Side-chain changes in an antibody Fv against a Kribbella NIPSNAP family protein

The target was a NIPSNAP family protein from Kribbella: MITCVVDYVIDPAEIEAFEEFGRRWIELVERHGGTHHGYFLPAEGASDRALALFSFPSLAAYEKYRALFGVDPDFVAADKIRDDSGCVLRYDRSFLRPLER

The starting Fv, numbered sequentially along each chain, was: VH: QVQLVQSGAEVKKPGASVKVSCKASGYIFTSNQISWVRQAPGQGLEWMGWIYEWFGKPNYAQKLQGRVTMTTDTSTSTAYMELRSLRSDDTAVYYCARLIMLGKKLRMLWGRGTLVTVSS VL: DIQMTQSPSSVSASVGDRVTITCRASQGISYSLAWYQQKPGKAPKLLIYAASRLPSGVPSRFSGSGSGTDFTLTISSLQPEDFATYYCQQRYRKSETFGGGTKVEIK

Folding the sequences together gives this model.
């Protein structure tokens, strides 16, 4: 089990586009073998930071999912939300192992 | 060449069930979605549902919820669509469709269709 | 499920004509729209995805545009092989419903 954390810097003026982008991405992750833990949007403090967390059974499963970026019709459609609105200014990804209880 | 080979035509009575198979002939790819689409004679395309090969939980059209089951068998590269409690308006050609990768290119493959006739 | 309304239901045109087909979604679907071509007795073929992208091998005379609720498929110069029925499909969420189709007939 591997967890991906995406740390976004967003344009607050485009928050509605970012919300739609996030909703689409939740479904894409789950259709392709992942478990999405949610998008976390600005509430108090900084207005321009957001997080998304999702997990795959392995890095190999994550790699299969990544191979669809820029190619799969539904991934391309979701990317157009981000690209046309400019809602994501930059992002970082981290890959972490879950701590078992 | 990768092809989708569907099971043959079937004639059923109202109230029966039908199970249509869709086998990938050739190389198995990482593409996950398998869709089922039907077309009644002289009518348009109707989406029935999709299943992702390795996830296993399908999504069905609302009007078919409760009557349809979609499954996969990854060991044989075969998808199945079962439609129960058949009615005469279920008479249609049933297609499977699959997204596959050929090198860096995505291609949607379609089966040739399976005619299911429901008549008394 | 999201309803897709396609118009016109049919069009008669000559070789070389510009043909425009529209599709309207019952709610916003962003860019999540595909177009398919189907010839009599054949399975459908993907023409356009993500509203405007062409798969490899699709002629450049086909183009798609739109986002949200209103979408257009354009054939810039109709060829004899373009005689077919065209369907839009939304791919926005769990359901992936089709429009009613547009039959393109050559005069």

All structures and binding effects described here were computed, not measured.

Round 1. Heavy Phe55→Ser replaced a CDR-H2 ring that only grazed target Arg31. The variant was a far better predicted binder and became the reference. Serine lay against Arg31 and hydrogen-bonded to its backbone, as heavy Asn32 now did too, while heavy Trp54 reached target Leu68. The smaller, polar residue probably let the heavy loops settle closer, outweighing a lost salt bridge between light Glu96 and target Arg31.

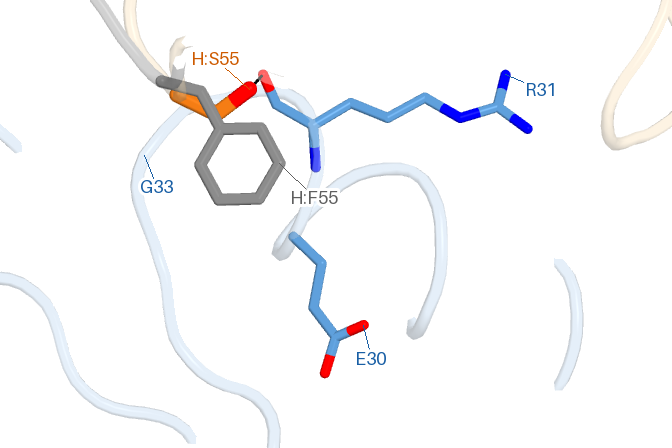
Heavy Phe55→Ser, with the old side chain gray, the new one orange, and target Glu30, Arg31 and Gly33 blue. The close-ups each come from a single predicted structure, whose polar contacts are dashed; a bond that most other predictions lack is treated as absent in the text.

Round 2. Heavy Asn32→Phe altered a CDR-H1 residue that hydrogen-bonded to the target's Arg31 backbone and to His32. This gave a much poorer predicted binder. Phenylalanine rested on target Lys64 instead, a contact that apparently could not make up for the amide's hydrogen bonds.

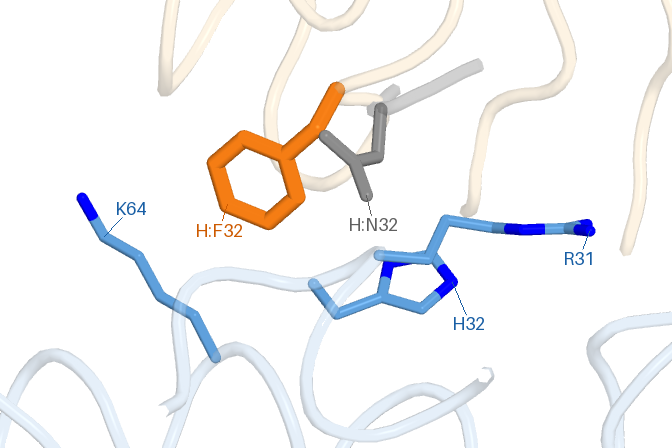
Heavy Asn32→Phe beside target Arg31, His32 and Lys64.

Round 3. Light Tyr31→Arg exchanged a CDR-L1 ring that lay along a target helix at Ala77, Lys80, Ile81 and Asp84, hydrogen-bonding to the last. The result was a far poorer predicted binder. It could not be placed reliably on the target, but losing a broad ring surface and bringing positive charge near Lys80 were plausible causes.

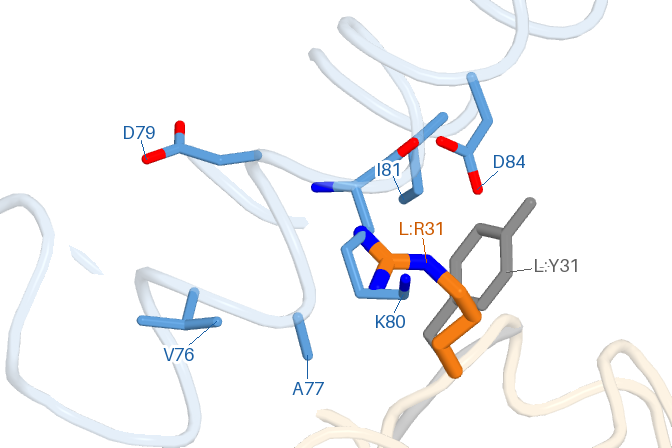
Light Tyr31→Arg laid onto the reference pose, with target Ala77, Lys80, Ile81 and Asp84.

Round 4. Light Tyr92→Phe removed the hydroxyl from a CDR-L3 residue that hydrogen-bonded to target Glu20 and touched both it and Arg24. As a predicted binder it was about level with the reference, which stayed. Phenylalanine made no lasting target contact, although light Arg91 gained a backbone hydrogen bond with target Arg24. The tyrosine's contacts seemed dispensable.

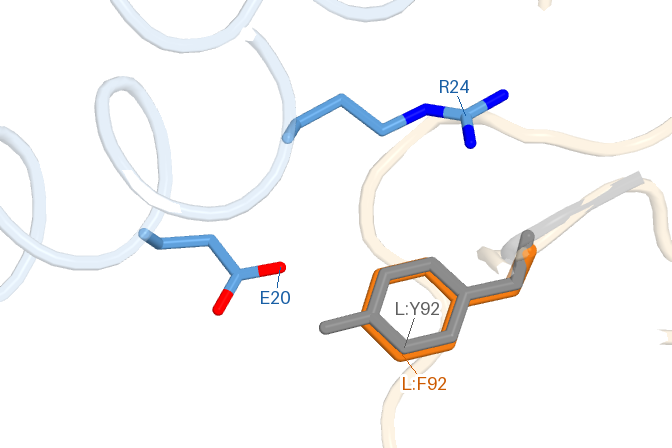
Light Tyr92→Phe near target Glu20 and Arg24.

Round 5. Heavy Pro58→Thr changed a CDR-H2 position with no persistent target contact. It produced a better predicted binder and was carried forward. Threonine also stayed off the target, while heavy Met101 gained contacts with target Leu68 and Asp72, and heavy Leu106 left target Val71. Removing proline may have relaxed the backbone, but no direct contact explained the gain.

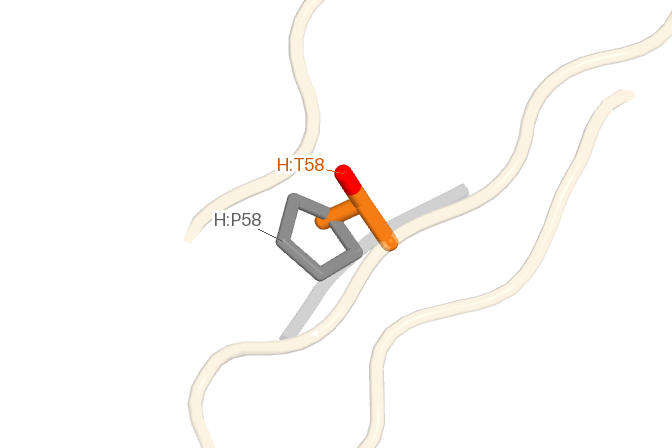
Heavy Pro58→Thr, with no target residue close enough to draw.

Round 6. Heavy Lys104→Gly removed a CDR-H3 side chain that only brushed target Phe69 and Val71. A much poorer predicted binder resulted, with no dependable placement on the target. Such faint contacts hardly explained the drop; glycine may have made the loop too flexible.

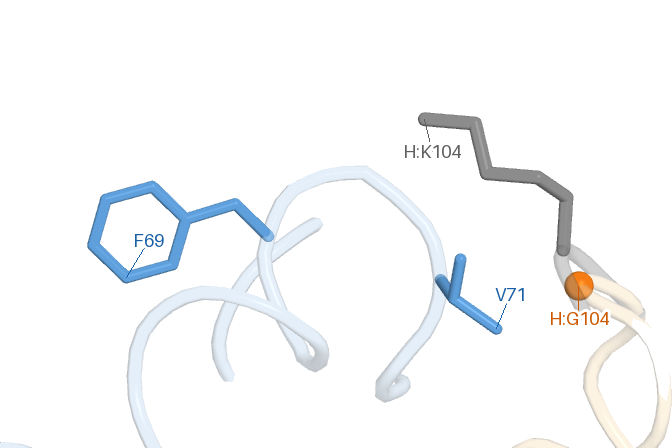
Heavy Lys104→Gly overlaid on the reference pose, with target Phe69 and Val71.

Round 7. Light Arg91→Trp replaced the CDR-L3 residue that formed a salt bridge with target Asp74. This variant was a far poorer predicted binder, and its binding mode was uncertain. A bulky, neutral indole presumably left Asp74 without its countercharge, close to the similarly negative light Glu96.

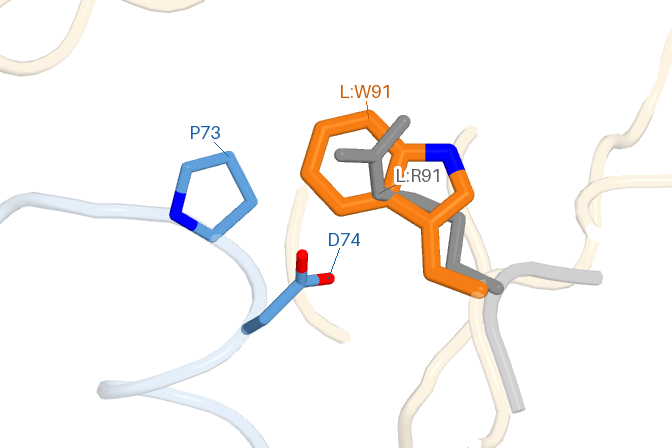
Light Arg91→Trp laid onto the reference pose, beside target Pro73 and Asp74.

Round 8. Heavy Trp54→Asp swapped out a CDR-H2 ring that spanned target His32, Lys64 and Leu68. The change made a poorer predicted binder. Aspartate formed a salt bridge with Lys64 but gave up the ring's packing, and light Arg53 lost its hydrogen bond to the backbone of target Gly70. Covering this patch appeared to matter more than pairing with its charge.

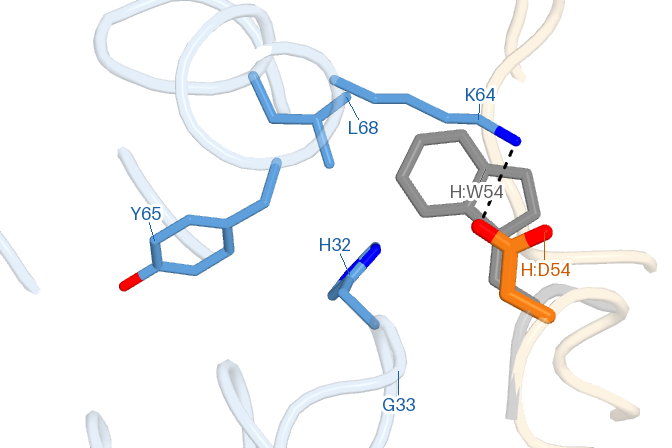
Heavy Trp54→Asp among target His32, Lys64, Tyr65 and Leu68.

Round 9. Heavy Asn32→Ser shortened the side chain that hydrogen-bonded to target His32 and the Arg31 backbone. The design came out a poorer predicted binder. Serine scarcely reached either residue, and heavy Met101 lost hold of target Leu68 and Asp72. Though polar, serine was probably too short to take over the amide's bonds.

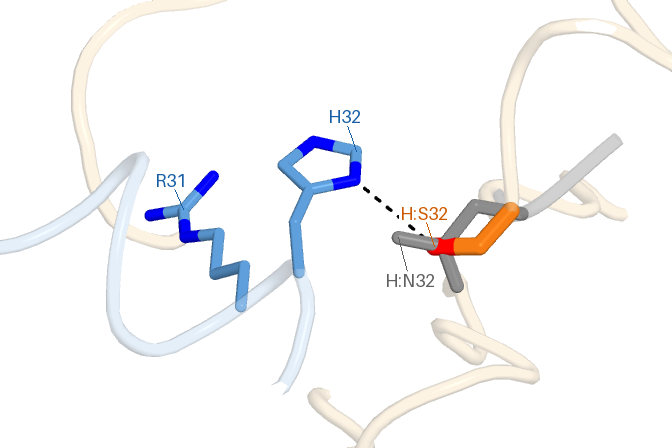
Heavy Asn32→Ser next to target Arg31 and His32.

Round 10. Light Tyr49→Arg changed a framework residue that rested on target Pro73 and Val76. It yielded a much poorer predicted binder, for which no trustworthy pose emerged. These nonpolar target side chains likely suited an aromatic face better than a flexible, charged group.

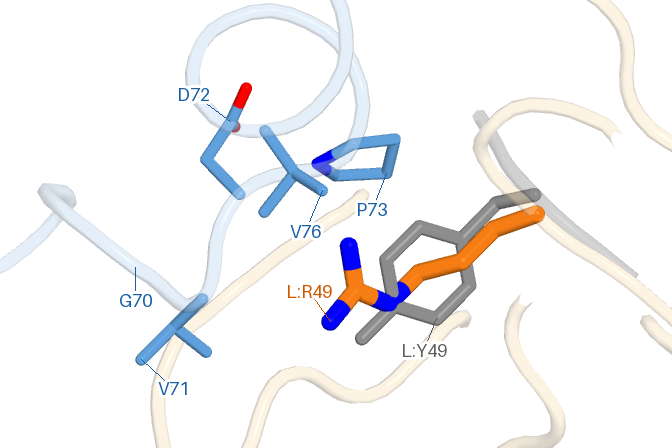
Light Tyr49→Arg overlaid on the reference pose, near target Asp72, Pro73 and Val76.

Round 11. Heavy Asn32→Thr put a branched alcohol in place of the amide bonded to target His32 and the Arg31 backbone. The outcome was a poorer predicted binder. Threonine kept the His32 hydrogen bond but not the backbone one, and heavy Trp54 slipped off target His32 and Leu68. With rounds 2 and 9, this suggested that asparagine's reach and geometry let it serve both partners.

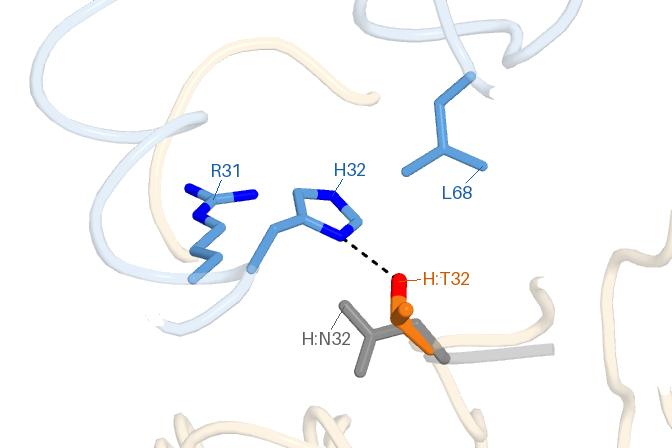
Heavy Asn32→Thr with target Arg31, His32 and Leu68.

Round 12. Heavy Lys104→Met substituted a neutral chain of similar length for the lysine skimming target Phe69 and Val71. Against the reference, it was a far poorer predicted binder. The pose shifted: methionine met target Ala43, with a hydrogen bond between their backbones, while heavy Tyr52 lost its bond to target Arg31 and heavy Met101 left target Leu68 and Asp72. Since methionine and glycine both fared badly, flexibility alone was an unlikely explanation, and lysine's charge may have helped set the orientation.

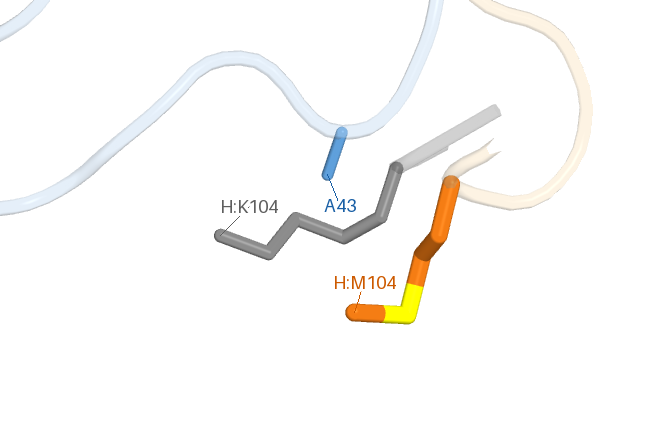
Heavy Lys104→Met at target Ala43, with the reference binder laid onto the new pose.

Round 13. Heavy Trp54→Tyr placed a smaller aromatic where the indole touched target His32, Lys64 and Leu68. That left a poorer predicted binder. Tyrosine reached only Lys64, and heavy Asn32 no longer packed against target His32. As with aspartate, the likely problem was incomplete coverage of the patch.

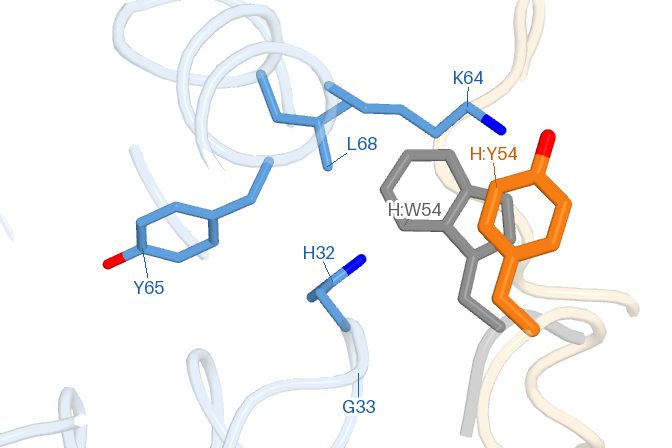
Heavy Trp54→Tyr facing target His32, Lys64, Tyr65 and Leu68.

Round 14. Light Ser32→Lys lengthened a CDR-L1 residue in marginal contact with target Arg24 and Ala77. The variant proved a much poorer predicted binder and could not be positioned with confidence. Lysine may have crowded the interface or been repelled by Arg24.

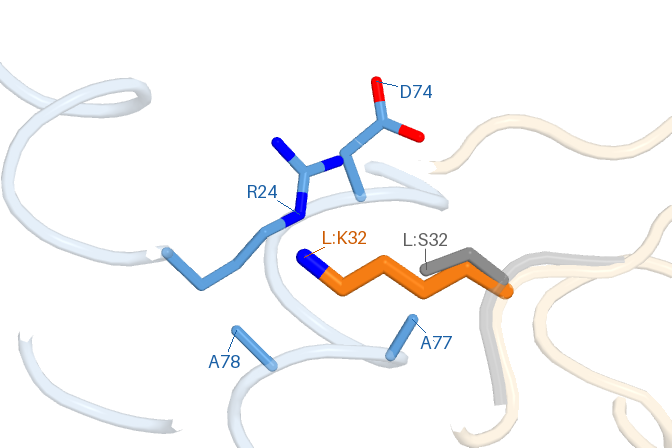
Light Ser32→Lys laid onto the reference pose, with target Arg24, Asp74, Ala77 and Ala78.

Round 15. Light Tyr92→Asp introduced an acid where tyrosine hydrogen-bonded to target Glu20. This was a better predicted binder and became the reference. Aspartate formed a salt bridge with target Arg24, and contacts elsewhere held. Given that phenylalanine had made little difference, the gain probably came from the new charge pair.

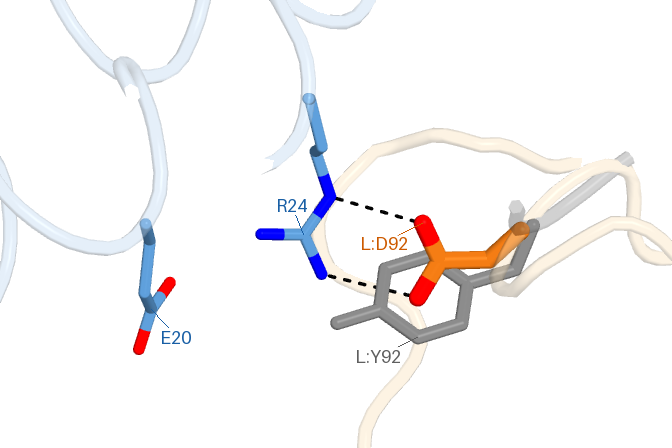
Light Tyr92→Asp beside target Glu20 and Arg24.

Round 16. Light Tyr31→Phe removed the hydroxyl that bonded to target Asp84 from the ring lying on Ala77, Lys80, Ile81 and Asp84. It was neither a better nor a poorer predicted binder, and the reference kept tyrosine. Phenylalanine preserved the ring's packing without the hydrogen bond. Alongside round 3, this pointed to the ring as the important part.

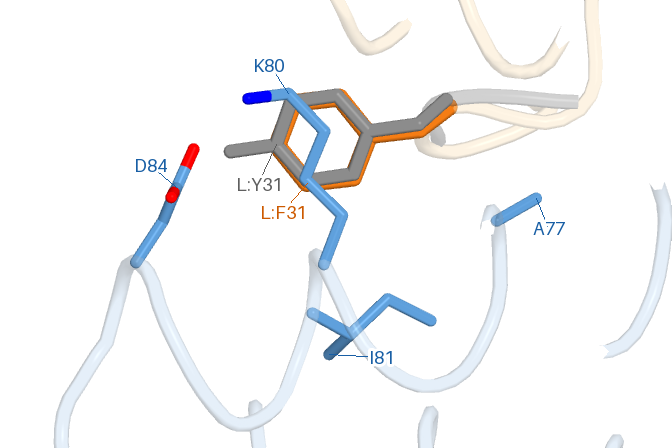
Light Tyr31→Phe against target Ala77, Lys80, Ile81 and Asp84.

Round 17. Heavy Trp54→Tyr, now in the reference carrying light Asp92, again replaced the indole on target His32, Lys64 and Leu68. A poorer predicted binder followed. As in round 13, tyrosine touched only Lys64 and heavy Met101 lost target Asp72, suggesting that the larger ring mattered in either background.

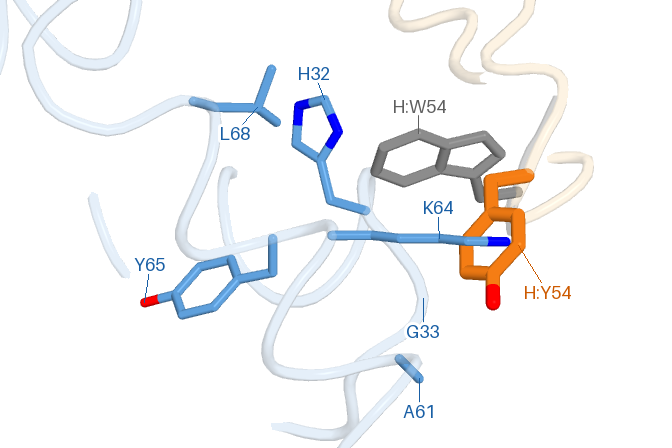
Heavy Trp54→Tyr with target His32, Ala61, Lys64 and Leu68.

The best design was that of round 15, carrying heavy Phe55→Ser + heavy Pro58→Thr + light Tyr92→Asp. It was a far better predicted binder than the start, with a confidently modelled interface.

Its sequence was: VH: QVQLVQSGAEVKKPGASVKVSCKASGYIFTSNQISWVRQAPGQGLEWMGWIYEWSGKTNYAQKLQGRVTMTTDTSTSTAYMELRSLRSDDTAVYYCARLIMLGKKLRMLWGRGTLVTVSS VL: DIQMTQSPSSVSASVGDRVTITCRASQGISYSLAWYQQKPGKAPKLLIYAASRLPSGVPSRFSGSGSGTDFTLTISSLQPEDFATYYCQQRDRKSETFGGGTKVEIK

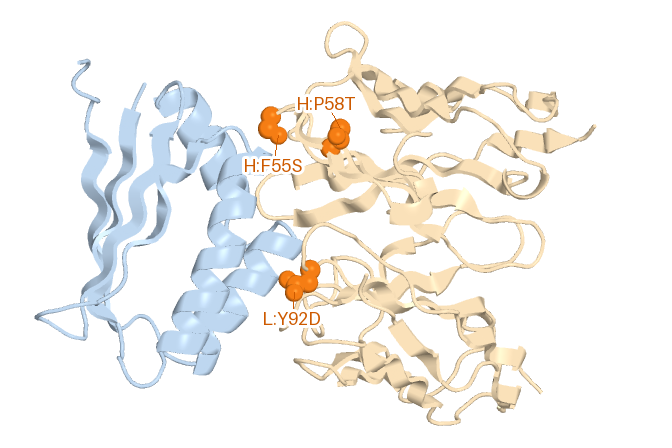
The whole final complex, with the target pale blue, the binder pale orange and side chains that differ from the start as orange spheres.

On the heavy chain, the predictions favored compact hydrogen-bonding residues around target Arg31 and His32, namely asparagine at 32 and serine at 55. They also favored tryptophan at heavy 54 to span target His32, Lys64 and Leu68. Threonine at heavy 58 and lysine at heavy 104 were preferred despite making little or no direct contact.

On the light chain, they favored an aromatic ring at 31 against the target helix, tyrosine at 49 over target Pro73 and Val76, and complementary charges, with light Arg91 facing target Asp74 and light Asp92 facing target Arg24. They argued against trading the rings at heavy 54, light 31 or light 49 for charged residues, shrinking heavy Trp54, putting lysine at light 32, or removing the positive residues at light 91 and heavy 104.